Sequence variants of a minibinder against an Acidiferrobacter universal stress protein

The target is a universal stress protein from Acidiferrobacter: MYKKILVAIDGSHTSSLALQEAIKLAQEQSARLRLVHVIDKFPFITADAGMMDNAQLEEILFKAGQDVIDEARAKVIAAGLEVETALPENLTQRIATVIAEEAKGWSADLVVVGTHGRRGIQHLVLGSVAEGVTRAAIMPILLIPSRH

The starting minibinder: HLFPPSAIPFADRNGNPVYYDPEEKPVLAEARDLDGALSAAAFLEERFADEPEVEIIIVVKPQ

Predicted complex (target, then binder):
């Protein structure tokens, strides 16, 4: 029985499928959901960001992340479930590590992650986030493959 | 278990437990690690290739 279910959200179709499954499970288990979207600053720290000041860049990244998590949050509320959200920033780690740390810090008893199918192929490949979370997490992981 | 007792249990090629409920149409495989999860996914994609509406779910329970 799962009572604290963490869902990794990135705005993709795959994460939307993962969220749908997590909502169904939470309704059955009377669980609460925590939705996590990682704001990935790492590419901009290692690139030349001199074309835009730091405040402007930070505002763009935060707004984009907020839009992603708000859309996911609205779906959970519409399903009649308790939900909380987190927008951790990734400066120097892998996204999967940030998600696994969020799960541990919240004492999640299940993590739900979408996966990616390889483009134009017949077999399923886990995305780097799903693989990384599976390696790093200390609690059960529910993988929701996208079938193409 | 993520499925009700009415789910039909069987095993993949590596003996991982698989549960299928033909009424609800999800199929779930349990694995212990990443390698097991990838193997279960490949098996289920092939087994249900003719049934694209069957939802595949994999749970990894680390030891």

Every structure and binding outcome here is predicted, with none measured in the lab.

Is E45R a neutral change as far as binding goes? Result: no, it is predicted to be detrimental. E45, on the binder's helix, rests against target L124, and with arginine there the complex can no longer be modelled reliably. One possible reason is that the reversed charge is unwelcome near target R147. The starting design remains the template, the sequence on which new mutants are built.

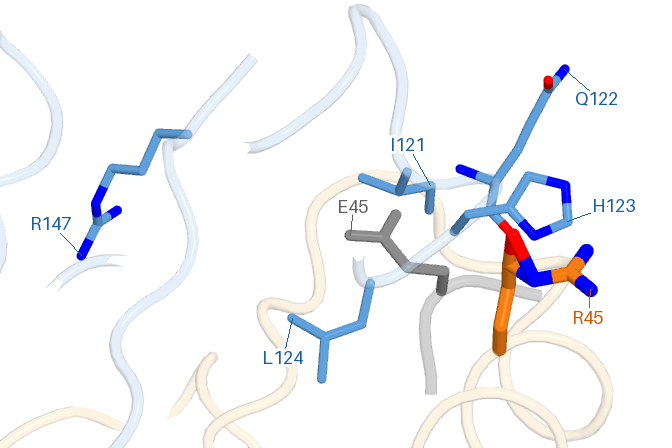
E45R beside target L124 and R147, with the old side chain gray, the new one orange and target residues blue. Throughout, dashed lines are the polar contacts of just the one model drawn; the text counts only contacts that most of the models share.

Does L34D+L38M compromise recognition of the target? Result: yes, predicted recognition suffers badly. In the template's helix, L34 lies against target E131, T134 and R135, and L38 against target L126. The mutant has no dependable placement. Aspartate probably makes a poor substitute for a nonpolar side chain beside a glutamate, but neither substitution is tested alone.

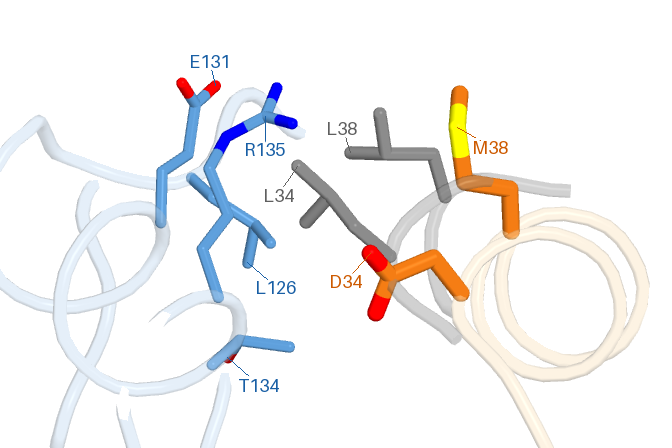
L34D+L38M overlaid on the template's pose, with target L126, E131, T134 and R135.

Is binding enhanced by A49L? Result: no, predicted binding is essentially unaltered. This binder loop position only grazes target R147, whether it holds alanine or leucine, so the extra bulk seems to find little use.

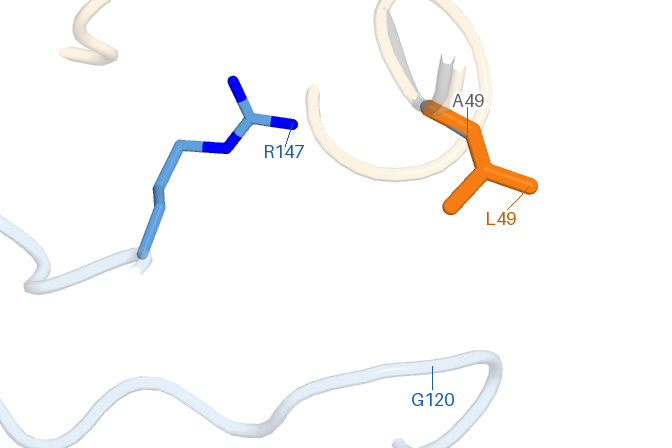
A49L with target G120 and R147.

How does I57L+V59L compare with the template in affinity? Result: it is predicted to outperform it, and becomes the new template. Both positions lie on the binder strand that pairs with the target's I141 and L143 backbone. Residue 57 keeps target E21 and I144 but loses L142, which residue 59 still touches, while binder V60 gains contact with target L143. The leucines may seat the strand better, though their contributions cannot be separated.

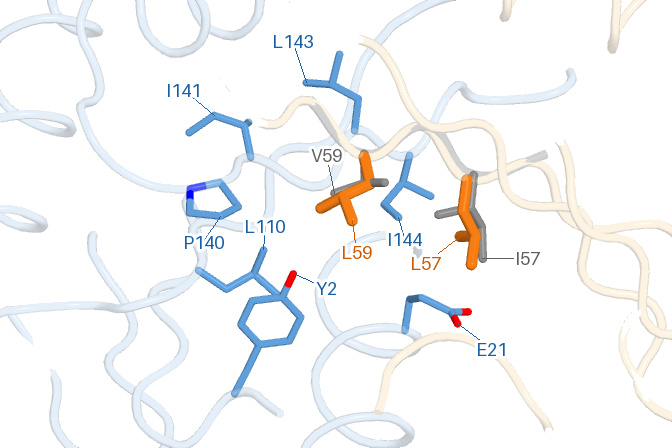
I57L+V59L among target Y2, E21, L110, L143 and I144.

Is A37L+P62I neutral for binding? Result: no, the prediction is worse. On the binder's helix, A37 hardly reaches target L143, whereas leucine meets target L126, T134 and L143. Binder loop residue 62 shifts from target M139 to I138, and binder V60 loses target L143. Added hydrophobic contact is no guarantee of improvement, and here it may disturb the strand's fit.

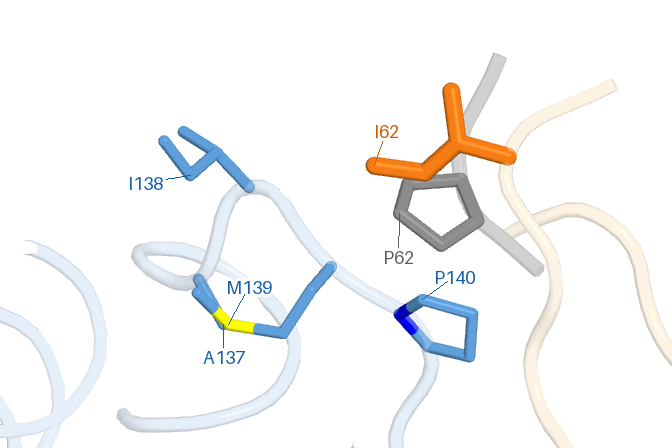
P62I with target A137, I138, M139 and P140.

Does F48Y compromise recognition? Result: no, predicted recognition is unaffected. Either aromatic residue at this binder helix position makes a backbone hydrogen bond to target R147, an interaction that presumably has no need of the added hydroxyl.

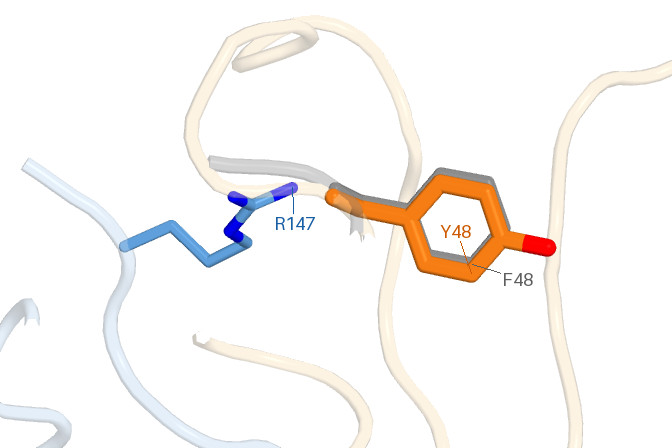
F48Y with target R147.

Does L28K enhance binding? Result: no, computed binding is about the same. L28, on another binder strand, just brushes target L142, and lysine finds no lasting partner. Binder L2 also loses touch with target L25, at no apparent cost.

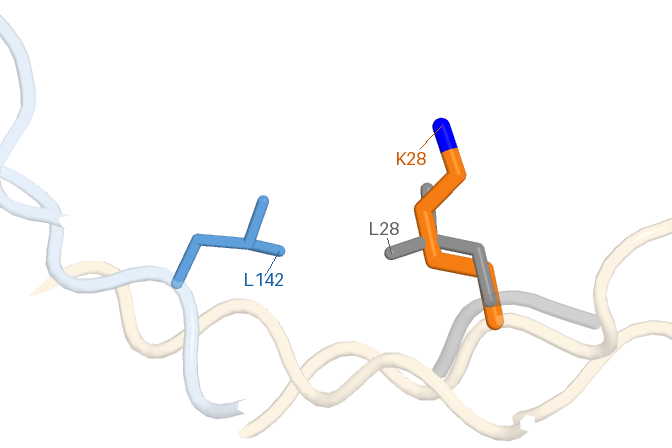
L28K with target L142.

How does the affinity of E46Y+A49L compare with the template's? Result: it is predicted to fall far short. Binder helix residue E46 has no consistent target contact and A49 only skims target R147, yet the mutant cannot be placed with confidence. Since A49L alone is neutral on the earlier template, suspicion falls on E46Y or the combination. The contacts do not explain the loss.

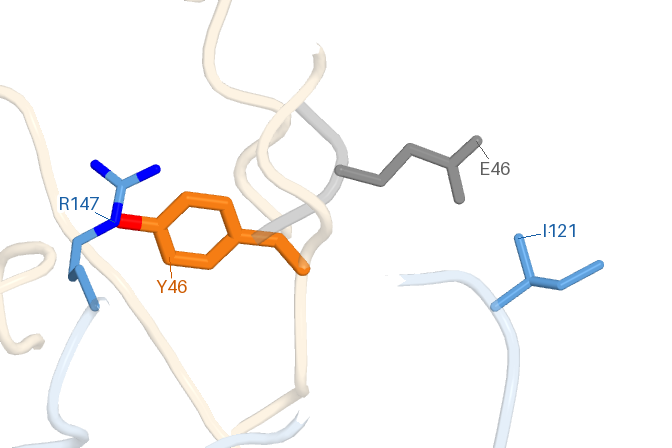
E46Y overlaid on the template's pose, with target I121 and R147.

Is P26R a neutral change for binding? Result: no, it is predicted to be beneficial. The proline, on the same binder strand as L28, has no regular partner, while arginine forms a salt bridge with target E21. That pairing seems to outweigh the nearby positive charge of target K24. Binder L57 also regains target L142, although binder V60 lets go of target L143. P26R joins the template.

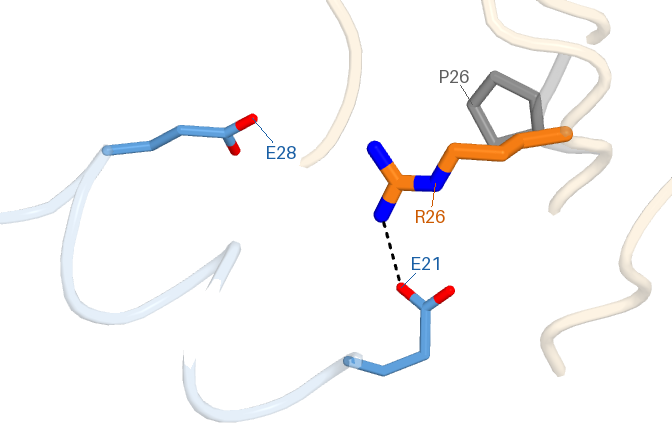
P26R with target E21 and E28.

Does L59A compromise recognition? Result: yes, predicted recognition weakens. The leucine on the binder's pairing strand presses against target L142, but alanine scarcely reaches that residue or neighboring I141. A methyl group is probably too small to cover this hydrophobic surface.

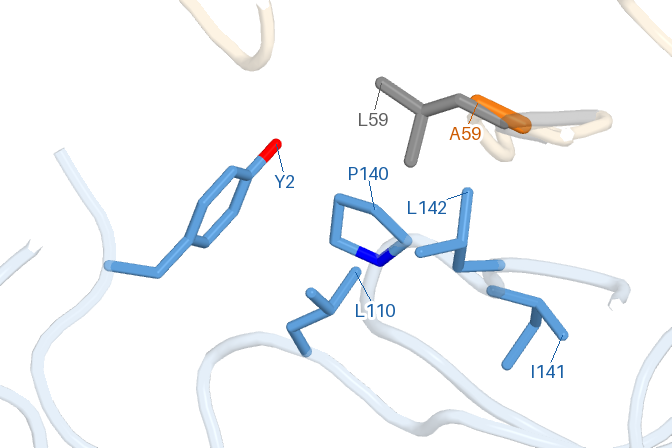
L59A with target Y2, L110, I141 and L142.

Is binding enhanced by E45D? Result: no, it is predicted to be essentially unchanged. In the current template, E45 lies against target R118 and R147 and forms a salt bridge with the latter. The shorter aspartate keeps the bridge and leans on target L124 instead, apparently an even trade.

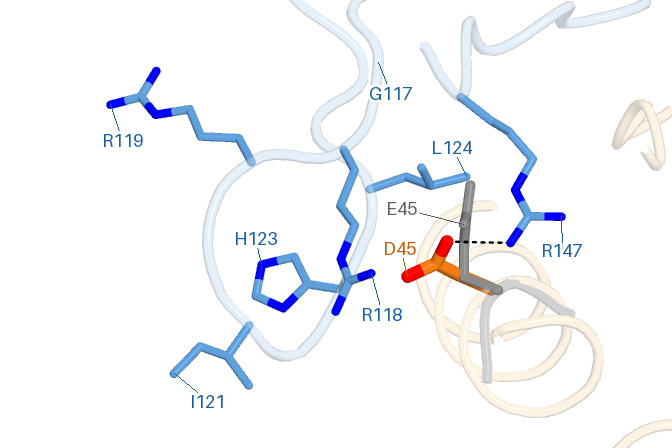
E45D with target R118, L124 and R147.

Where does E45V stand against the template in affinity? Result: the predictions match closely. Valine gives up the salt bridge but touches target L124 and R147, and binder P52 gains a backbone hydrogen bond to that arginine. A negative charge thus looks dispensable at position 45, where only arginine fares poorly among the residues tried. The template keeps its glutamate.

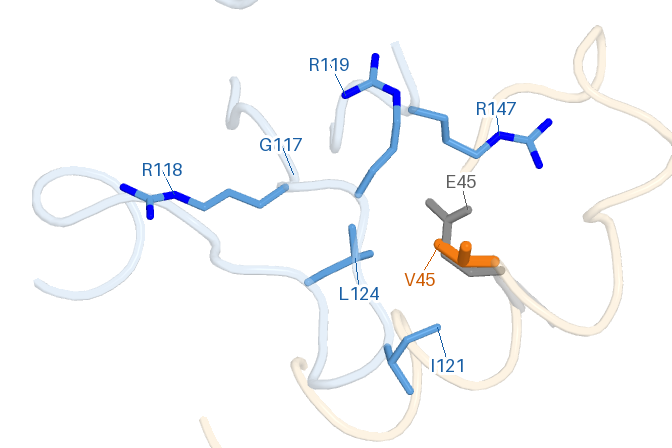
E45V with target R118, L124 and R147.

Is A41L neutral as far as binding goes? Result: no, predicted binding improves. Alanine on the binder's helix touches target L124, whereas leucine reaches target P145, just past the paired strand. A larger nonpolar side chain against the proline ring may help anchor the helix. A41L is carried forward.

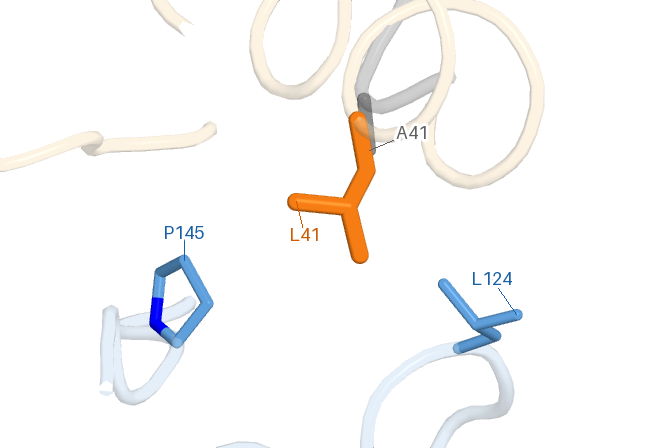
A41L with target L124 and P145.

Does F48E+L59S compromise recognition? Result: yes, severely, according to the prediction. Binder residue 48 swaps its backbone hydrogen bond to target R147 for packing and a salt bridge, while serine at 59 nearly loses contact with target L142. Binder L57 also loses target E21. New contacts from binder L41, E55 and K61 to target L124, K24 and P140, respectively, do not compensate. Given L59A, the small polar serine is a likely contributor, though F48E may share the blame.

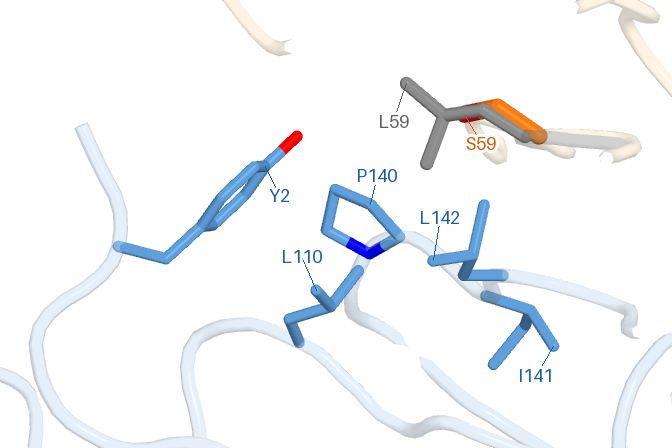
L59S with target Y2, L110, I141 and L142.

Does E51D enhance binding? Result: no, modelled binding stays about level. Both acids sit in a binder loop with only glancing contact to target R147, so shortening the side chain appears to matter little.

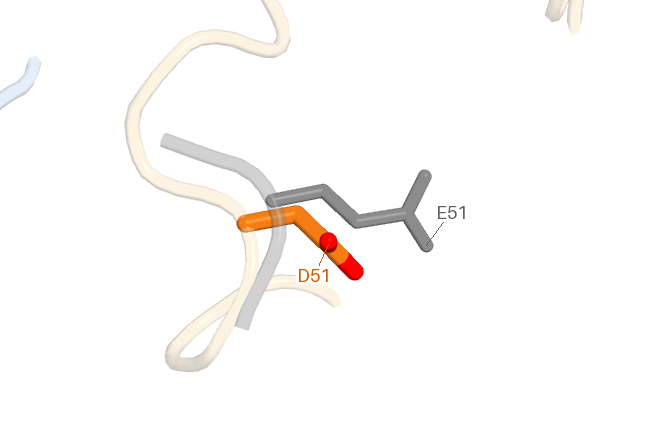
E51D, with no target residue close enough to be drawn.

How does E55Q+P62K compare with the template in affinity? Result: it is predicted to come out ahead, and both substitutions are kept. On the binder's pairing strand, E55 puts a negative charge near target E21. Neutral glutamine settles against that glutamate and hydrogen bonds to the backbone of target P145. In the binder's terminal loop, residue 62 trades contact with target M139 for hydrogen bonds to the backbone of target T134 and A137. Relieved repulsion and new polar bonds could both help, but neither substitution can be credited alone.

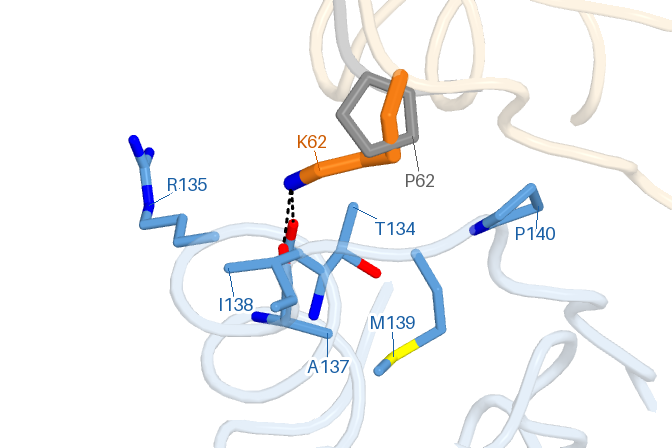
P62K with target T134, A137 and M139.

The best design overall is P26R+A41L+E55Q+I57L+V59L+P62K, which has a confidently modelled interface and is predicted to bind far better than the start: HLFPPSAIPFADRNGNPVYYDPEEKRVLAEARDLDGALSALAFLEERFADEPEVQILILVKKQ

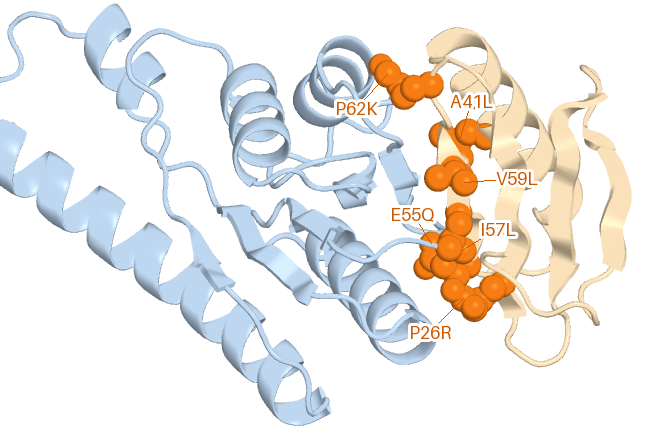
The whole final complex, with the target pale blue, the binder pale orange and side chains that differ from the start as orange spheres.

Against this target, the predictions favor a binder strand that pairs edge to edge, with I58 and V60 hydrogen bonded to the backbone of target L143 and I141. Binder positions 56 to 60 are all hydrophobic in the best design, with leucines favored as a pair at 57 and 59, over target L142 and I144. The helix adds nonpolar support from L34, L38 and L41, covering target T134, L126, V125 and P145, while binder L2 rests on target Y2 and L25.

Around that core, the predictions favor arginine at binder position 26 for target E21, and neutral glutamine at 55 together with lysine at 62, both reaching the target's backbone. Binder F48 and V54 hold target R147 through backbone hydrogen bonds. Binder positions 28, 49 and 51 gain nothing from the single substitutions tried. The predictions argue against a small side chain at 59 and arginine at 45, and against the pairs L34D+L38M, A37L+P62I, E46Y+A49L and F48E+L59S.